Editing a minibinder against a DUF4440 protein

The target was a DUF4440 domain-containing protein from a Gammaproteobacteria bacterium, and the binder was a 66-residue minibinder.

Target sequence: MAENLLKKWETCLNNGDLNGIVELYADNAVLWGTFSDIIRDNPELIREYFEALFLRENLNVKFGSSNLRSFGEAAIYSGDYEFSYQGDEKVSCPARFSFVFYKDESGQYRIIDHHSSLVPGAC

Starting binder: MKKYEFQLPDGVTLIITQDPDEDPSKSTAGKVRYIDKDGNLVQANVVARIKDGKIIVLMSKPRIIN

The two are predicted to dock like this:
């Protein structure tokens, strides 16, 4: 179920599970990450994004609202979440997201597109 | 097991070992503590992986710990 994949993403991020979170993305996935100004459209770029993200001390994400729509083999989640981490002081970064999940040939859902942007003026 | 060395600031050497049976693209995250050139105990977060037989290391800015 696509709902389980979103929860797994949250769990991996909050547990510092870098390899686990990267594995949720399909080989052809595209990521526009909250903390990056470049498109990440291959597995190496996606891994590099999370490697840099996980350098942050006490990285955490808290999900807010979300909206699920299903379209055959695809599911789209749109919503908001808030990242936090420890800099010189605690930093809070509210953001908005869309995830597109797609069922692969094995029947397993993967993230094929993820767009995330800061709330305007945040962090 | 294959060893890779990476020179951190202040003369500290990071050594990472890789099990040849593990996924070579896997990232390893951790922390390093060392004495900087001014005598302060500092800590930084590190992430490393092996690509094409070479080590790639990212490191946060070290901070002094009490």
């Amino acid at each position: 179920m696509a709902e389980n994949l979103l929860k797994k993403w949250e769990t991996c991020l909050n547990n510092g599970d870098l390899n686990g979170i990267v594995e949720l993305y399909a080989d052809n996935a595209v990521l526009w990450g909250t903390f990056s100004d470049i498109i990440r459209d291959n597995p190496e770029l996606i891994r590099e994004y999370f490697e840099a993200l996980f350098l942050r001390e006490n990285l955490n994400v808290k999900f807010g609202s979300s909206n699920l729509r299903s379209f055959g083999e695809a599911a789209i989640y749109s919503g908001d979440y808030e990242f936090s981490y420890q800099g010189d002081e605690k930093v809070s970064c509210p953001a908005r997201f869309s995830f597109v999940f797609y069922k692969d040939e094995s029947g397993q859902y993967r993230i094929i597109d993820h767009h995330s942007s800061l709330v305007p003026g945040a962090c | 097991m294959k060893k890779y060395e990476f020179q951190l600031p202040d003369g500290v050497t990071l050594i990472i070992t890789q099990d040849p049976d593990e996924d070579p693209s896997k990232s390893t995250a951790g922390k390093v503590r060392y004495i900087d050139k001014d005598g302060n105990l500092v800590q930084a977060n590190v992430v490393a992986r092996i690509k094409d037989g070479k080590i790639i290391v990212l490191m946060s800015k070290p901070r002094i710990i009490n």

The site on the target was largely helical. It combined the hydrophobic Leu18, Phe54 and Leu55 with the acidic Glu44, Glu48 and Glu51, alongside Asn19 and Arg47. Nearby loops carried Gly16, Arg56, Glu57 and Asp88.

All structures and outcomes here were computed, not measured, with changes in binding reflecting how a structure prediction model rated each interface. A script made each variant by editing the parent sequence, meaning the best binder so far, and the two were then compared.

The first edit was Ser27 to Pro, in a binder loop. The serine lay against the target's Leu18 and Glu51, hydrogen bonded to Arg47 and Glu51, and reached Asn19 through its backbone. By the model, the variant was far less likely to bind, and it could not be placed reliably on the target. Proline has neither a hydroxyl nor a backbone NH, so it probably dismantled that network.

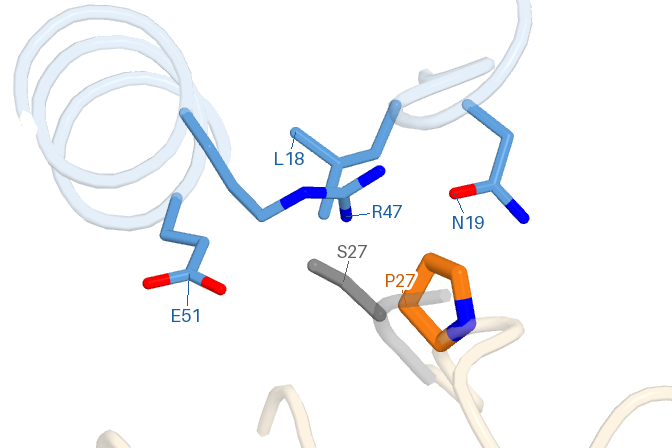
Binder Ser27 to Pro, with the old side chain in gray, the new one in orange, and target Leu18, Asn19, Arg47 and Glu51 in blue. These views use one predicted model apiece and draw its polar contacts as dashes; a bond that most other predictions lack is treated as absent in the text.

Next came Arg49 to Glu, on the binder's fourth strand. The arginine formed salt bridges with the target's Glu44, Glu48 and Glu51, while lying close to the like-charged Arg47. Predicted binding became much less likely, and no dependable complex emerged. A negative charge facing these glutamates was presumably repelled.

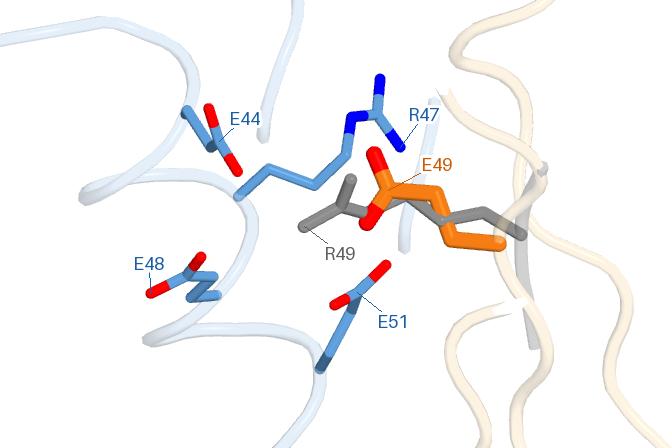
Arg49 to Glu, overlaid on the parent's pose, with target Glu44, Arg47, Glu48 and Glu51.

On the fifth strand, Leu58 to Tyr replaced a side chain that rested on the target's Glu51 and Leu55. The model judged this variant less likely to bind. Tyrosine touched the same residues, so the contacts did not explain the drop.

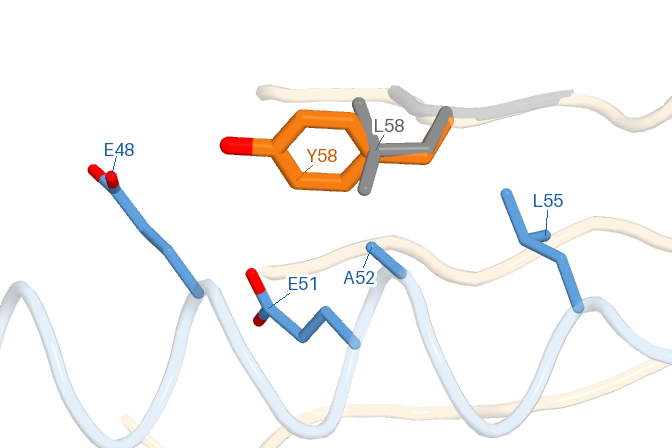
Leu58 to Tyr beside target Glu48, Glu51, Ala52 and Leu55.

Val47 to Tyr changed a fourth-strand residue nestled among the target's Leu18, Glu51 and Leu55. The computed likelihood of binding fell sharply, leaving the binder's position uncertain. A space that suited a small branched side chain was probably too tight for an aromatic ring.

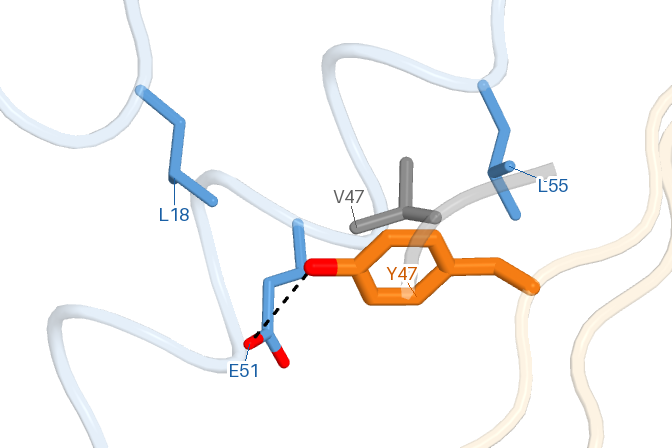
Val47 to Tyr with target Leu18, Glu51 and Leu55.

Further along that strand, Lys51 to Ile replaced a residue that leaned on the target's Glu44 and formed a salt bridge with it. This variant was predicted to be far less likely to bind, with no convincing arrangement of the chains. Isoleucine cannot pair with a carboxylate, which suggested that the charge pair was an important anchor.

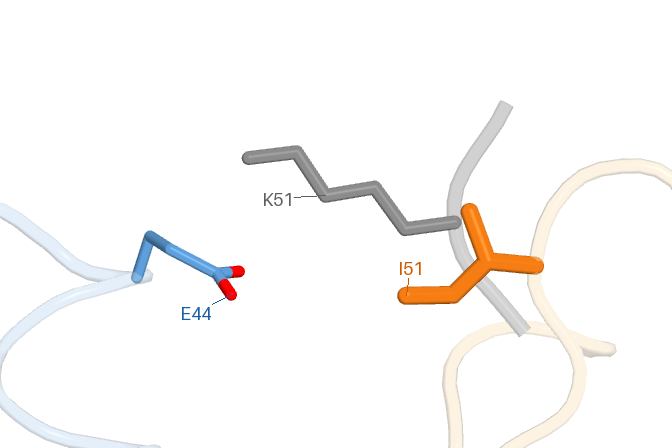
Lys51 to Ile next to target Glu44.

Lys61 to Arg altered a binder loop residue that had no consistent contact with the target. The model found binding about as likely as before, and the edit was not kept. Arginine found no regular partner either, so the interface apparently had little to respond to.

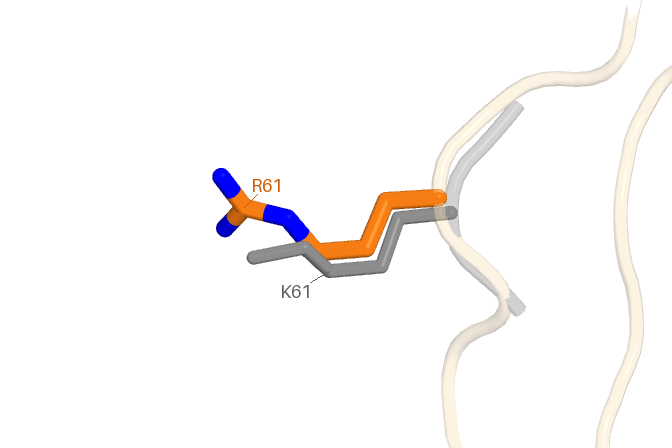
Lys61 to Arg, with no target residue near enough to draw.

In the same loop, Ser60 to Gly removed the side chain of a residue that only grazed the target's Leu55. The variant was more likely to bind, by the model, and became the parent sequence. Glycine also just brushed Leu55, but contacts shifted around it. The binder's Lys61 and Arg63 gained salt bridges to the target's Asp88 and Glu57, respectively, and binder Asn45 traded a hydrogen bond with target Glu57 for one with the backbone of Arg56. Bridges from binder Lys31 to target Glu57 and binder Arg49 to target Glu48 were lost. Glycine's small size or backbone freedom may have let the loop settle closer to its acidic partners.

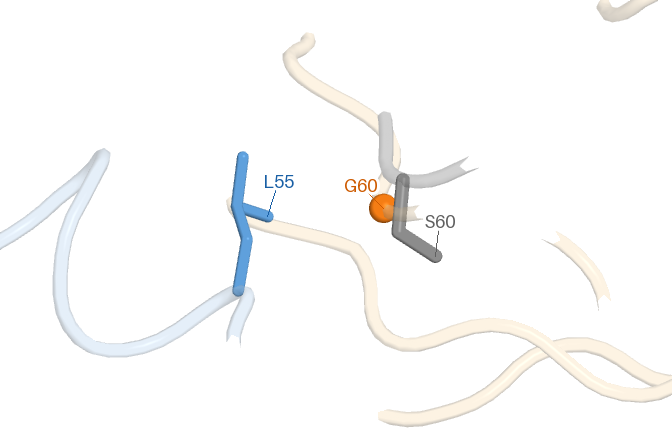
Ser60 to Gly near target Leu55.

Arg49 to Lys was made on this new parent, where the arginine bridged the target's Glu44 and Glu51 and lay against Arg47. The prediction made binding less likely. Lysine paired with Glu51 but not Glu44. Among other shifts, binder Lys26 gained a bridge to target Glu23, and binder Asn45 lost a hydrogen bond to the backbone of target Leu55. Charge alone seemed insufficient, perhaps because arginine's longer reach and broad guanidinium group could span both glutamates.

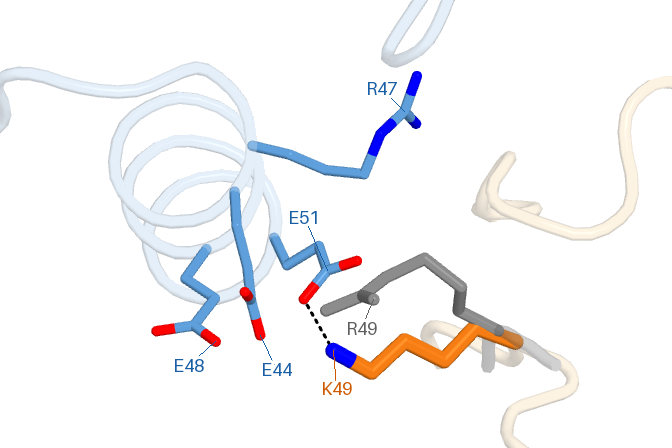
Arg49 to Lys with target Glu44, Arg47, Glu48 and Glu51.

Arg63 to Lys changed the loop residue that paired with the target's Glu57. The model rated the variant less likely to bind. The salt bridge survived and the binder gained others elsewhere, although its Asn45 lost the hydrogen bond to the backbone of target Arg56. These mixed changes offered no clear explanation.

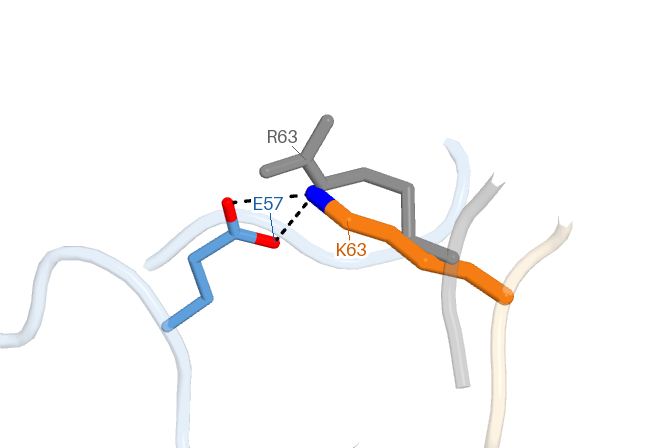
Arg63 to Lys beside target Glu57.

On the third strand, Ala29 to Phe enlarged a residue with no lasting target contact. Binding became more likely in the model, and the edit was carried forward. The ring lay against the target's Gly16 and Phe54, probably covering hydrophobic surface that alanine could not reach. That appeared to outweigh the loss of contacts from binder Asn45 to the backbone of target Leu55 and from binder Leu58 to target Glu51.

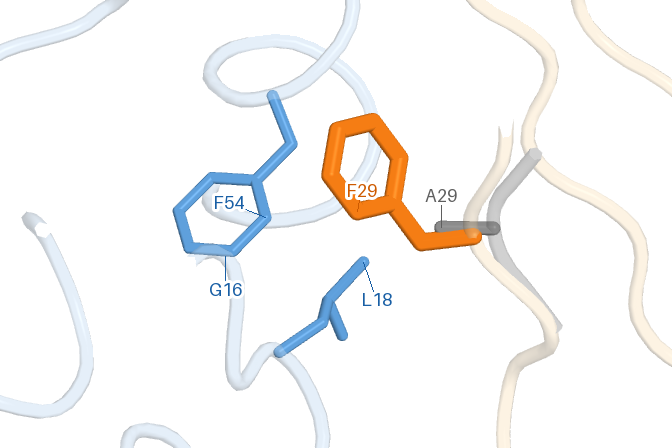
Ala29 to Phe with target Gly16, Leu18 and Phe54.

The next variant carried Arg49 to Ile. In the parent sequence, the arginine still linked the target's Glu44 and Glu51 and touched Arg47. The modelled chance of binding dropped steeply, and no trustworthy placement was found. A short hydrophobic side chain likely left the acidic patch without a partner it depended on.

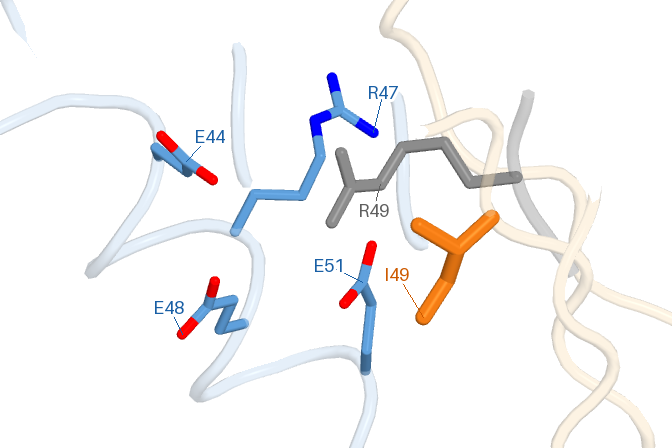
Arg49 to Ile with target Glu44, Arg47, Glu48 and Glu51.

Asp19 to Ala changed a binder loop residue that made no regular contact with the target. By the model, this variant was less likely to bind. Alanine made none either, so the contacts gave no reason, though an effect on the binder's own loop was possible.

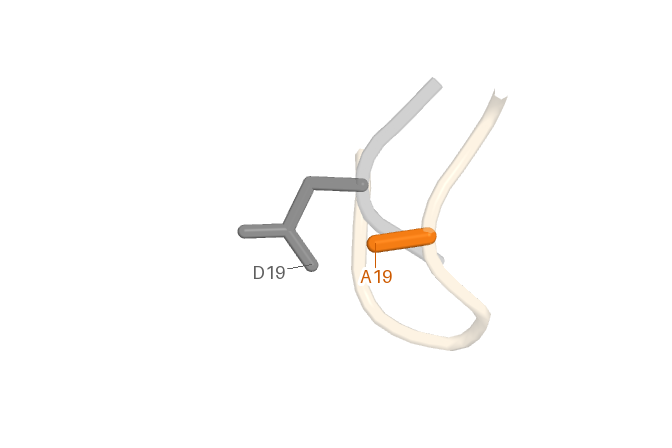
Binder Asp19 to Ala, with no target residue close enough to show.

One variant combined Phe6 to Ser, Thr28 to Tyr and Val46 to Ile, on the first, third and fourth strands. Of the old residues, Val46 lightly touched the target's Leu55, and the others had no stable target contact. The combination was predicted to be more likely to bind, and all three edits entered the parent sequence. The new side chains engaged the target no more than the old ones had. Elsewhere, binder Arg63 came to rest on target Gln86, binder Arg49 no longer held its charge close to target Arg47, and binder Lys26 left target Asn19. The benefit may have been indirect, and no single edit could be credited.

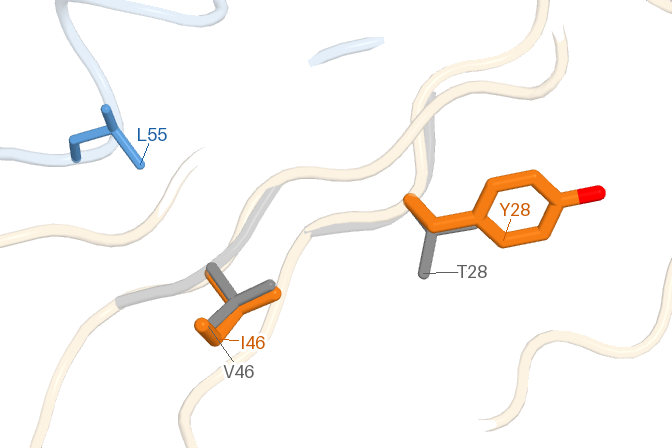
Val46 to Ile and Thr28 to Tyr, shown with target Leu55.

Another variant combined Phe29 to Trp, Val47 to Thr and Arg63 to Gln. Phe29 had covered the target's Gly16, Leu18 and Phe54, Val47 had sat among its Leu18, Glu51 and Leu55, and Arg63 had bridged its Glu57 and touched Gln86. The model found this variant much less likely to bind. Tryptophan kept the ring's contacts and added a hydrogen bond to the backbone of Phe54. Threonine bonded to the backbone of Glu51 but lost Leu18, while glutamine only skimmed the target. The missing salt bridge and hydrophobic contact may have outweighed the new hydrogen bonds, but the edits' effects could not be separated.

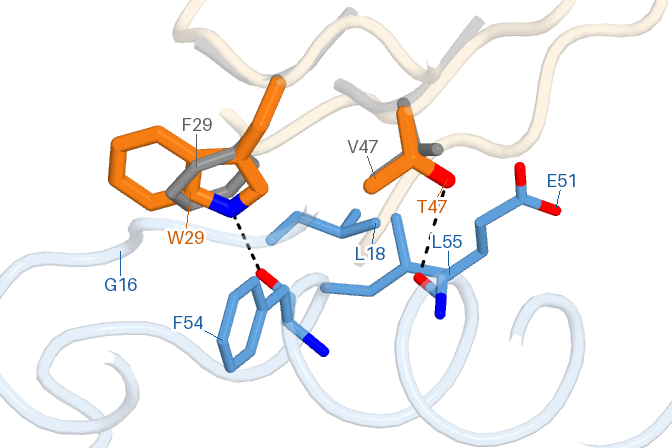
Phe29 to Trp and Val47 to Thr with target Gly16, Leu18, Glu51, Phe54 and Leu55.

Gly60 to Val added a side chain where the binder's loop just brushed the target's Leu55. Binding was far less likely by the model, which could not settle on a complex. With glycine ahead of serine and well ahead of valine, the position seemed to need minimal bulk or a backbone shape that glycine adopts easily.

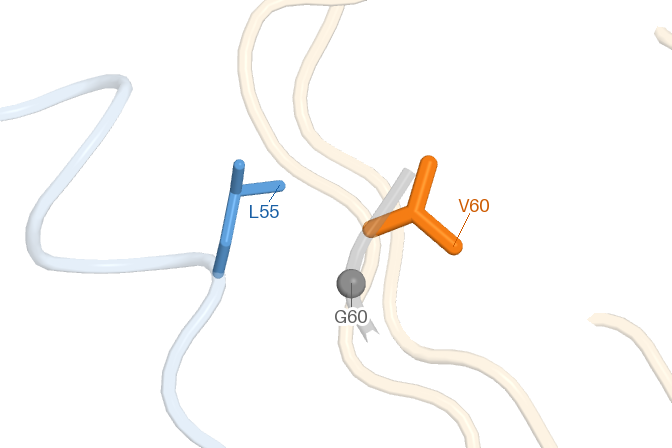
Gly60 to Val, overlaid on the parent's pose, near target Leu55.

Phe29 to His swapped the ring lying on the target's Gly16, Leu18 and Phe54. The result was a large fall in the predicted likelihood of binding. Histidine hydrogen bonded to the backbones of Gly16 and Phe54 and still rested on Phe54, but no longer packed against Gly16 or Leu18. This patch apparently rewarded nonpolar coverage more than hydrogen bonds, which must repay the cost of taking polar groups out of water.

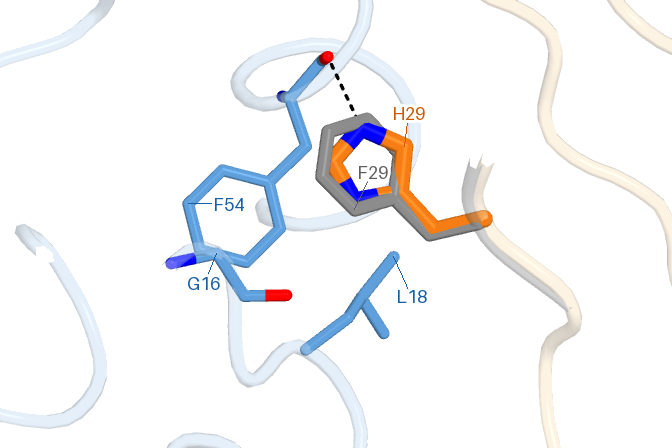
Phe29 to His with target Gly16, Leu18 and Phe54.

Met59 to Lys changed a fifth-strand residue in only faint contact with the target's Leu55. The model rated it far less likely to bind and gave no reliable bound position. So light a contact did not explain this, although a charge here might have disturbed the binder's own packing.

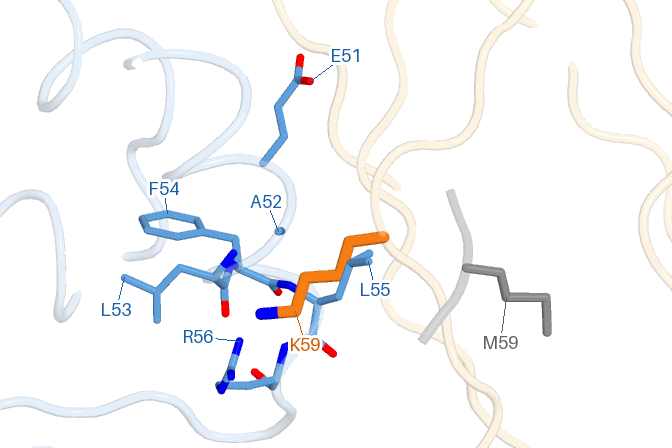
Met59 to Lys, overlaid on the parent's pose, with target residues Glu51 through Arg56.

Arg49 to Glu was also made on the current parent, whose arginine paired with the target's Glu44 and Glu51 and lay along Arg47. As before, predicted binding became far less likely and the placement was uncertain. The gains made elsewhere apparently could not offset a reversed charge at the acidic patch.

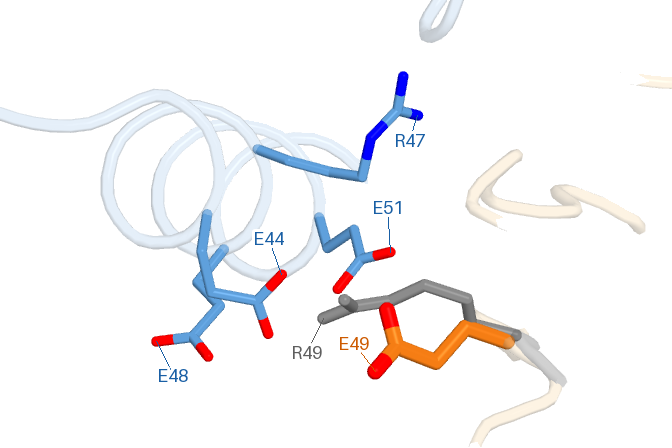
Arg49 to Glu, overlaid on the current parent's pose, with target Glu44, Arg47, Glu48 and Glu51.

The best design carried Phe6 to Ser, Thr28 to Tyr, Ala29 to Phe, Val46 to Ile and Ser60 to Gly. By the model, it was far more likely to bind than the starting binder, and its interface was predicted with confidence.

Final binder: MKKYESQLPDGVTLIITQDPDEDPSKSYFGKVRYIDKDGNLVQANIVARIKDGKIIVLMGKPRIIN

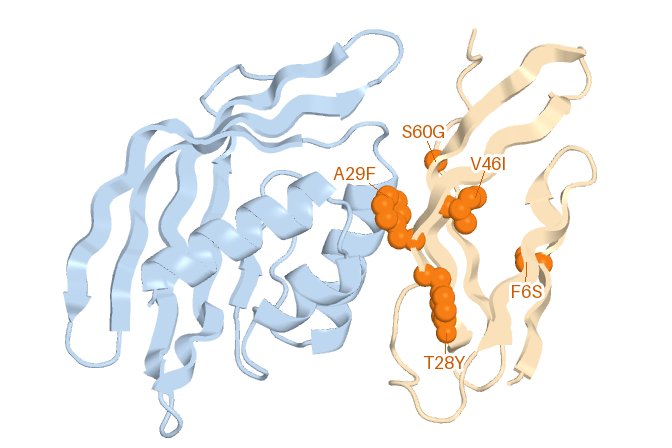
The final complex, with the target in pale blue, the binder in pale orange, and side chains that differ from the start as orange spheres.

The predictions favored a binder that met this target's hydrophobic patch with well-sized nonpolar side chains: Phe29 over the target's Gly16, Leu18 and Phe54, a compact Val47 between its Leu18 and Leu55, and Leu58 on its Leu55. Around these, they favored positive charges, with Arg49 spanning the target's Glu44 and Glu51, Lys51 on its Glu44, and Arg63 on its Glu57. Arginine did better than lysine at both 49 and 63. The binder's Ser27 supplied a hydrogen bond network, and glycine suited position 60. Binder Asn45 bonded to the target's backbone and binder Lys61 paired with target Asp88, though no edit directly tested those contacts.

The predictions disfavored an acidic or hydrophobic residue at binder position 49, isoleucine at 51, proline at 27, tyrosine at 47 or 58, histidine at 29 and bulk at 60. They also favored keeping the binder's Asp19 and Met59 over the replacements tried, a reminder that a residue with little or no target contact is not necessarily free to change.